The binder covers a patch on an ABM domain-containing protein from an unclassified Streptomyces. The patch takes in an exposed strand edge, the proline-rich loop leading into it, and a neighbouring helix bearing aromatic and basic side chains. Every structure and binding effect here is a model prediction, and none is an experimental finding.

Target: MPFHVRLRFGPPPSPAITGTWDSEATAERKFRGFIGRYGSRADVRIELLEETADGQLIVVRRWTKDHGEETRPRS

Starting minibinder, 75 residues: GVKEFEEEVEKMAEELAEKAKRSKNPVRLSVTIGGKDREMIFPNKKEANKFLKKLFKAYGIPEIDLDFEPNPRAQ

Predicted complex (target, then binder):
Amino acid sequence: MPFHVRLRFGPPPSPAITGTWDSEATAERKFRGFIGRYGSRADVRIELLEETADGQLIVVRRWTKDHGEETRPRS
Amino acid sequence: GVKEFEEEVEKMAEELAEKAKRSKNPVRLSVTIGGKDREMIFPNKKEANKFLKKLFKAYGIPEIDLDFEPNPRAQ
Repeated sequence: MPFHVRLRFGPPPSPAITGTWDSEATAERKFRGFIGRYGSRADVRIELLEETADGQLIVVRRWTKDHGEETRPRS
Repeated sequence: GVKEFEEEVEKMAEELAEKAKRSKNPVRLSVTIGGKDREMIFPNKKEANKFLKKLFKAYGIPEIDLDFEPNPRAQ
């Protein structure tokens, strides 16, 4: 089950970059690394995503400067 | 500007994909540009970072040192 980390600077429709890993531990490490490098930026949104069996992406964690780390945000 | 860059992305993607066919360790990223998701394939990490710097510059985002390594288990 693949995991993704999405990195975006600025509000939509600003560009985003998504990396994919087959290990949850690796993806979580990348997620936290991006927080360490970019998390103090006002314009950053960093998301850890899980791909379900039917191919849907679910946000498991989100980082923004205003809210910090959120677990399973509604939207 | 931004629209001009978005129109050139398809040409760049084709050229990079051809070079990546001859590469030992191509880098694949999912990027969102103009609200559209696309998969791009690069010959190596250096070319991926070069593209990302151009992308962010076109959107007015300052140069960012991206140490992005999608799917480090890819052979």

At the outset, binder S30 and T32 pair their strand with target T18 and A16. The binder's second helix lies over target F9, P15 and I17, and its long C-terminal loop runs past target Y38, R37, F34 and W21. All mutations are in the binder.

The first round is F56S+L66K+F68E+R73N. Helix residue F56 rests on target F9, P15 and I17. In the loop, L66 meets target Y38, F68 spans target I17, T18, G19, W21 and F34, and R73 salt-bridges target D22. Swap in all four and predicted binding ends up much like the start's, which stays. S56, K66 and E68 hold no lasting contact, and the pose shifts, bringing N73 to target W21 and binder P62 to target F9 and R41. The contacts do not really explain how so much lost hydrophobic surface is tolerated.

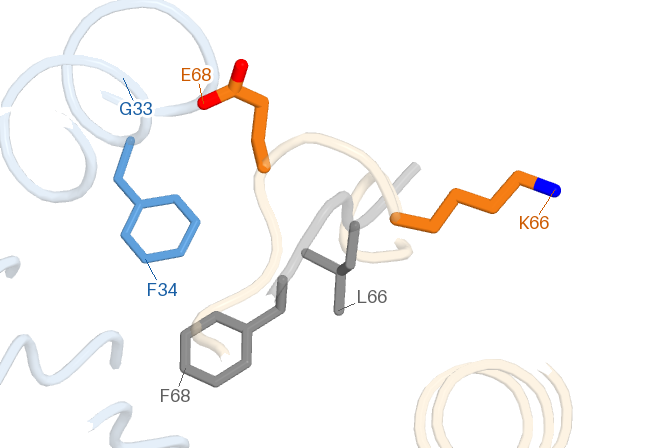
F68E and L66K near target G33 and F34, with the old binder overlaid on the new pose, old side chains gray, new ones orange and target residues blue. The close-ups each come from a single predicted structure, whose polar contacts are dashed; the text follows the consensus of the predictions, so the two can differ.

Next, R73H alone replaces the arginine paired with target D22. The variant is predicted to bind about as well and is not kept. Histidine only grazes D22, so this salt bridge probably contributes little.

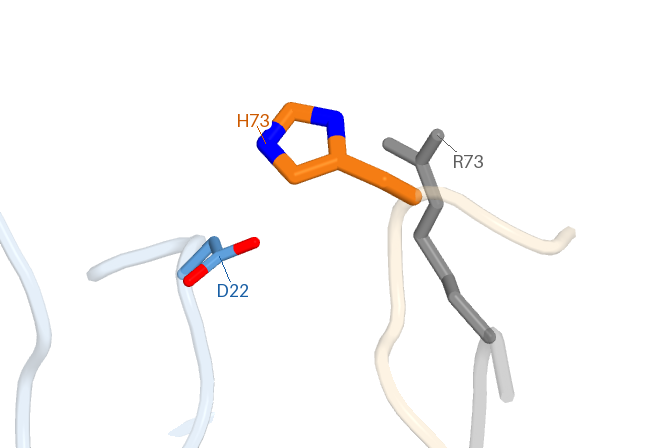
R73H beside target D22, with the old binder overlaid on the new pose.

F56D+Y59F+L66A+P72R changes F56 and L66 again, along with Y59, which lies on target P15, and P72, on target W21. The predicted call is worse. The model cannot place this binder reliably. A carboxylate facing nonpolar surface at 56 is a plausible cause, though four mutations share the result.

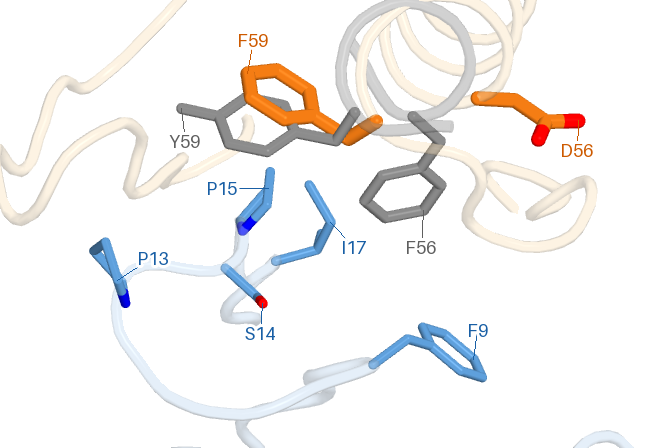
F56D and Y59F with target F9, P13, S14, P15 and I17.

P62E alters a loop proline that brushes target R41. Swap it in and the binder is expected to hold just like the start, so it is dropped. The glutamate forms no stable pair with R41, suggesting that a nearby opposite charge is not enough.

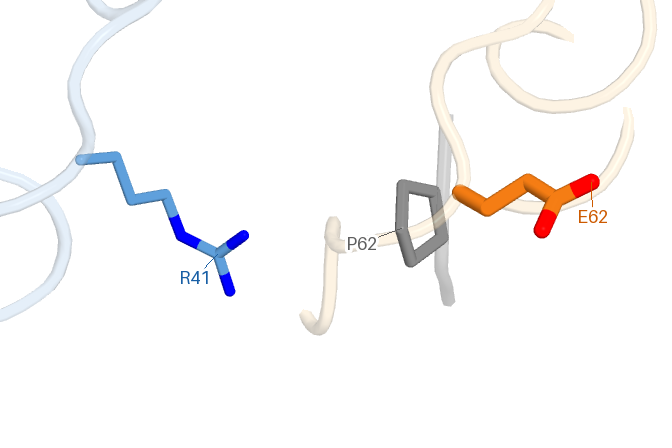
P62E near target R41.

In L29I+D65T, strand residue L29 skims target I17 and T18, while D65 salt-bridges target R37 and hydrogen-bonds through its backbone to R37 and Y38. The variant is predicted to bind about as well, and the start stands. I29 remains marginal, and T65 keeps the backbone bonds without the salt bridge, which looks dispensable.

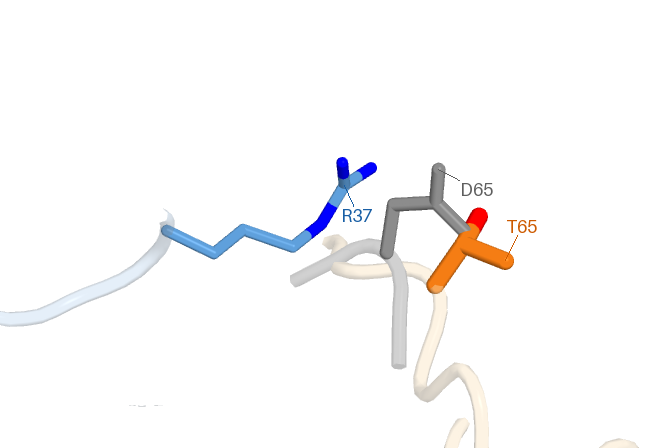
D65T beside target R37.

L29I returns in L29I+L52V+L55F+I64A. Helix residues L52 and L55 contact target I17 and P15 respectively, and loop residue I64 lies against target F9 and Y38. The computed call is better, making this the best design so far. F55 stretches across target P15, A16 and I17, V52 stays on I17, and binder I29 and V31 now join it there. A64 merely brushes target R37, while binder I61 picks up Y38 and F56 trades target F9 for L7. A fuller hydrophobic cover over I17 is the likely gain, although no mutation can be credited alone.

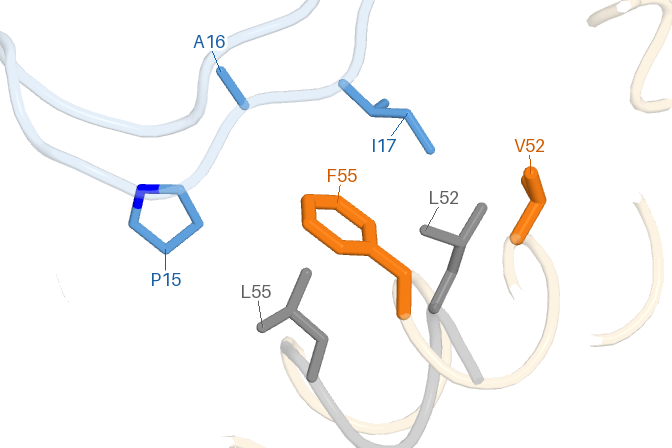
L55F and L52V with target P15, A16 and I17.

On that background comes I29Q+F56G+Y59P+F68Y. I29, F56 and F68 all touch target I17, and Y59 covers target P15. Swap these in and the predicted binder ends up far weaker, with no dependable placement on the target. Glycine and proline may destabilize the second helix, while the other two mutations bring polar groups to a greasy surface.

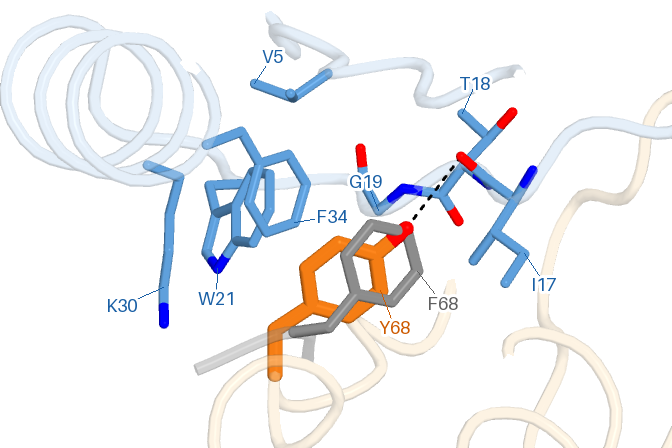
F68Y among target V5, I17, T18, G19, W21, K30 and F34.

V52F+I61P changes the valine on target I17 and the loop isoleucine on target F9 and Y38. The variant is predicted to bind worse. F52 reaches target L7, I17 and Y38, and P61 meets F9, A42 and V44, but the pose shifts. Binder D67, F68 and N71 lose their contacts with target K30, G19 and T20 respectively. Extra bulk at 52 or a stiffer backbone at 61 may be pulling the loop out of place.

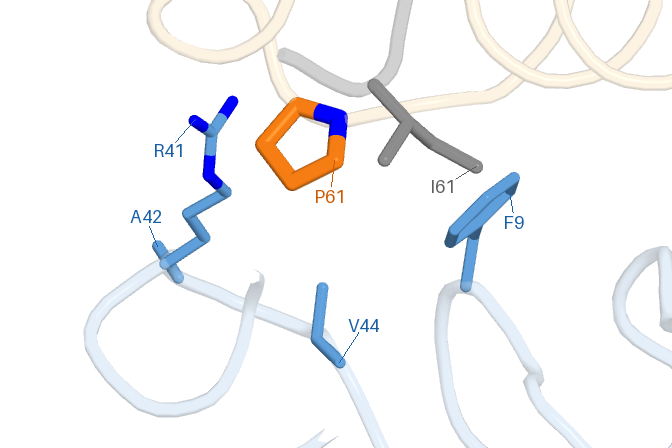
I61P with target F9, R41, A42 and V44, the old binder overlaid on the new pose.

V52A+F68D shrinks that valine and replaces the ring lying between target I17 and F34. The modelled call is worse. A52 hardly reaches I17, binder I29 loses it too, and D68 only skims target W21. Thinner hydrophobic cover is a reasonable explanation, though the first round tolerated an acid at 68 in a shifted pose.

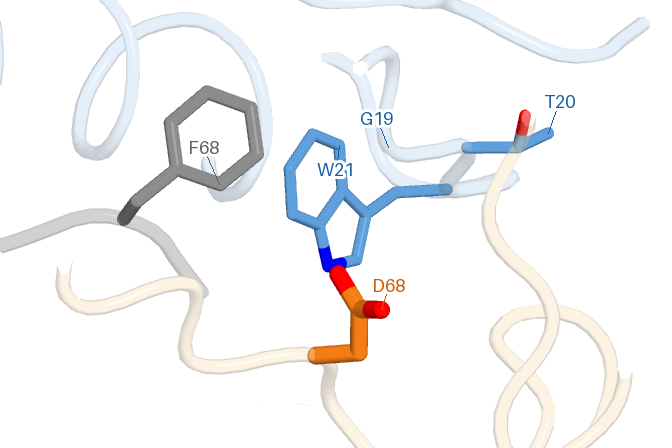
F68D with target G19, T20 and W21, the old binder overlaid on the new pose.

E69L concerns a loop glutamate now in slight contact with target T20 and W21. Swap it in and the binder ends up weaker in the prediction. L69 gains a backbone hydrogen bond to W21, while binder I61 lets go of target Y38. The leucine side chain finds no nonpolar partner, which may be why the new bond does not pay.

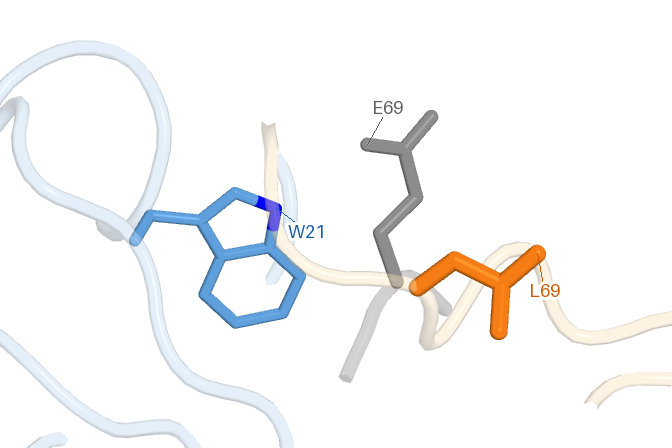
E69L beside target W21.

F68H changes only the ring spanning target I17, T18, G19, W21 and F34. The variant is computed to bind worse. H68 leaves that site for target R37, contacting it and making a backbone hydrogen bond. The pose shifts, and the loop loses its holds on target K30, T20 and Y38. In this design, phenylalanine seems to anchor the loop in a way the smaller, more polar ring cannot.

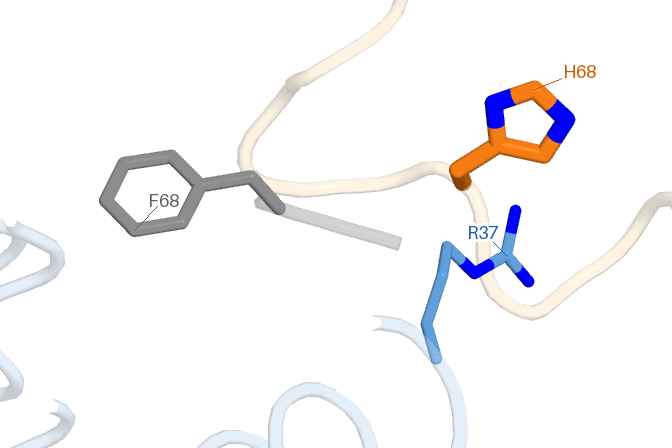
F68H beside target R37, with the old binder overlaid on the new pose.

V2E+E10P falls in the first helix, where neither residue has a lasting target contact. The predicted call is better, and this becomes the best design so far. The new residues also stay clear of the target, so contacts do not explain the gain. Since proline usually disrupts a helix, I would not generalize from it.

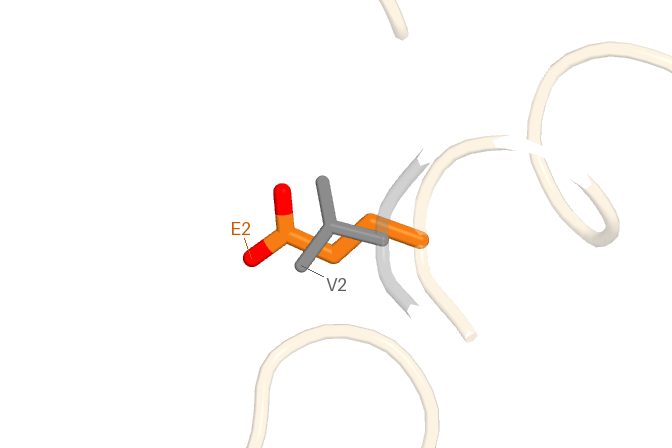
V2E, with no target residue close enough to draw.

S30P changes the strand residue whose backbone pairs with target T18. Swap it in and the binder ends up stronger by prediction, so it is carried forward. P30 keeps the hydrogen bond, presumably through its carbonyl since proline has no amide hydrogen, and lays its ring against T18. Binder L66 loses contact with target F34. The ring may help both by covering T18 and by fixing the backbone in a shape suited to pairing.

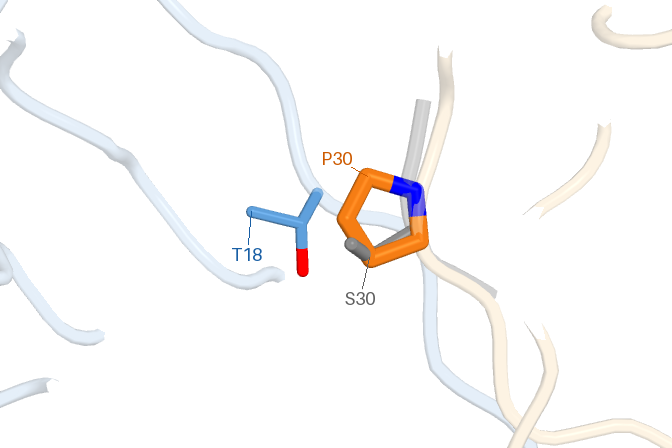
S30P against target T18.

P30R then replaces that proline on target T18. The variant is predicted to bind worse, so proline stays. R30 keeps the backbone bond but not the packing, and binder D67 loses its bond to target K30, although L66 gains target I17 and F34. Like serine, arginine is more flexible than proline, which fits the same reading.

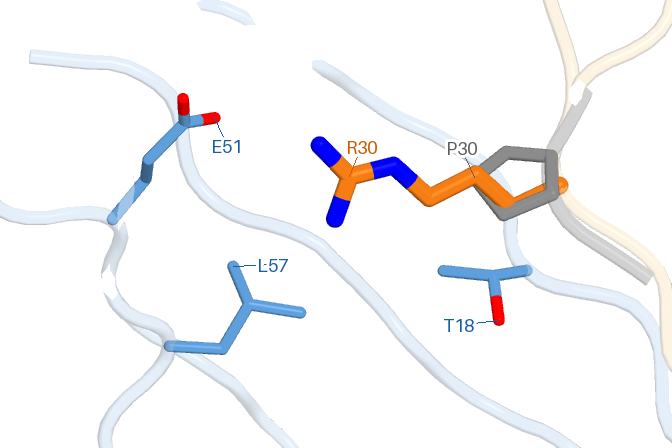
P30R with target T18, E51 and L57.

I61L+E63D+D65G+F68M reworks the loop. I61 contacts target F9 and Y38, E63 and D65 lightly touch target R37, and F68 now covers target I17, T18, G19 and F34. The computed call is worse. L61 keeps only F9, D63 makes a backbone bond to R37, and G65 falls out of contact. M68 reaches target L7, I17 and F34 but leaves T18 and G19. A flexible chain may replace the flat ring poorly, or glycine may loosen the loop.

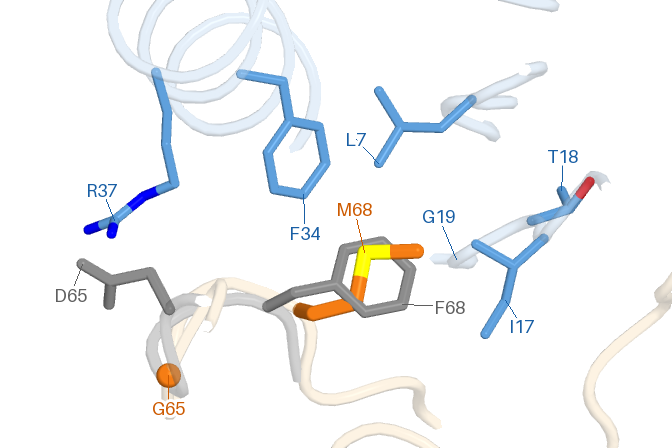
F68M and D65G with target L7, I17, T18, G19, F34 and R37.

F56Y adds a hydroxyl to the helix ring resting on target I17. Swap it in and the binder is expected to be far weaker. Y56 makes only glancing contact with target L7, I17 and Y38, and binder D67 loses target K30. There is probably no room for the hydroxyl in this pose. Serine passed in the first round, but it is much smaller and the binder moved.

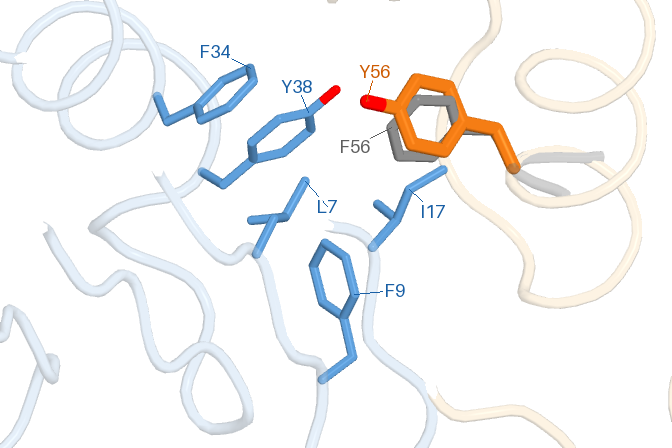
F56Y among target L7, F9, I17, F34 and Y38.

T32N alters the strand residue that pairs with target A16 and nestles against P13, P15 and A16. The variant is predicted to bind worse. N32 keeps A16 and its backbone bond but exchanges both prolines for target S14, and the bond from binder D67 to target K30 goes again. Threonine's branched, methyl-bearing side chain likely suits both the strand and the proline rings better.

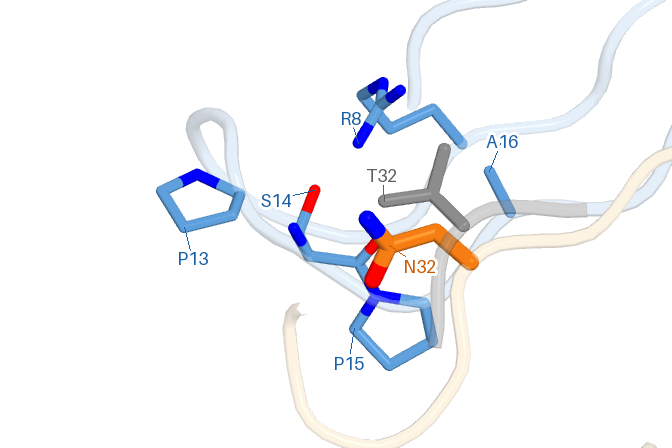
T32N with target R8, P13, S14, P15 and A16.

E18K+F55L reverses a charge in the first helix, away from the interface, and restores leucine where F55 covers target P15, A16 and I17. The predicted call is far worse. K18 stays out of contact, L55 just grazes P15, and binder T32 loses target P13. Losing the broad ring is the likelier cause, though the earlier gain from first-helix mutations means E18K cannot be excluded.

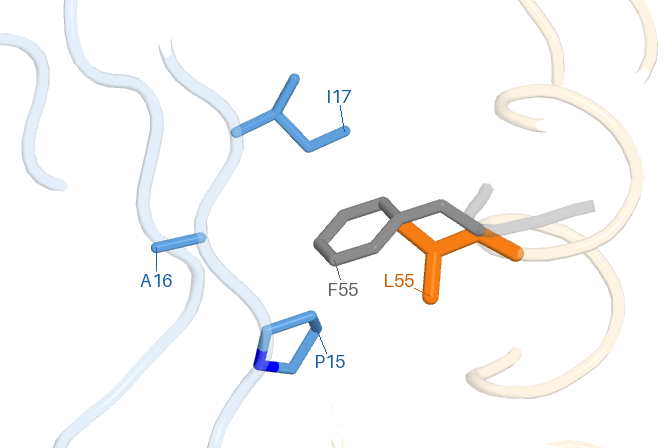
F55L with target P15, A16 and I17.

The best design overall carries V2E+E10P+L29I+S30P+L52V+L55F+I64A. It is predicted to bind far better than the start, with a confidently modelled interface.

Final sequence: GEKEFEEEVPKMAEELAEKAKRSKNPVRIPVTIGGKDREMIFPNKKEANKFVKKFFKAYGIPEADLDFEPNPRAQ

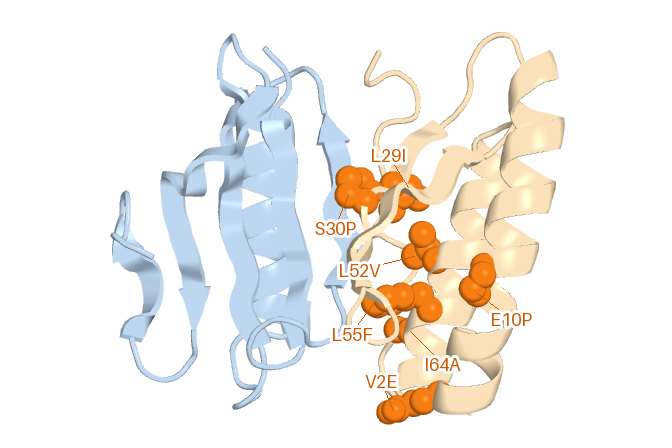
The final complex, with the target pale blue, the binder pale orange and side chains that differ from the start as orange spheres.

For this target, the predictions favor a binder strand paired with target A16 and T18, using proline at 30 and threonine at 32. They favor hydrophobic cover around target I17, supplied here by I29, V31, V52 and F56, with F55 extending it to target P15 beside Y59. The binder loop does best with I61 on target F9 and Y38, F68 between target I17 and F34, and backbone bonds from D67 and N71 to target K30 and T20. The phenylalanines at 56 and 68 have the support of single mutations, while the choices at 29, 52, 55 and 61 rest on combinations.

Salt bridges to target D22 and R37 appear optional. In this pose, the predictions argue against tyrosine at 56, polar rings at 68, leucine at 69 and probably a smaller side chain at 55, and against new contacts that come at the cost of dislodging the loop.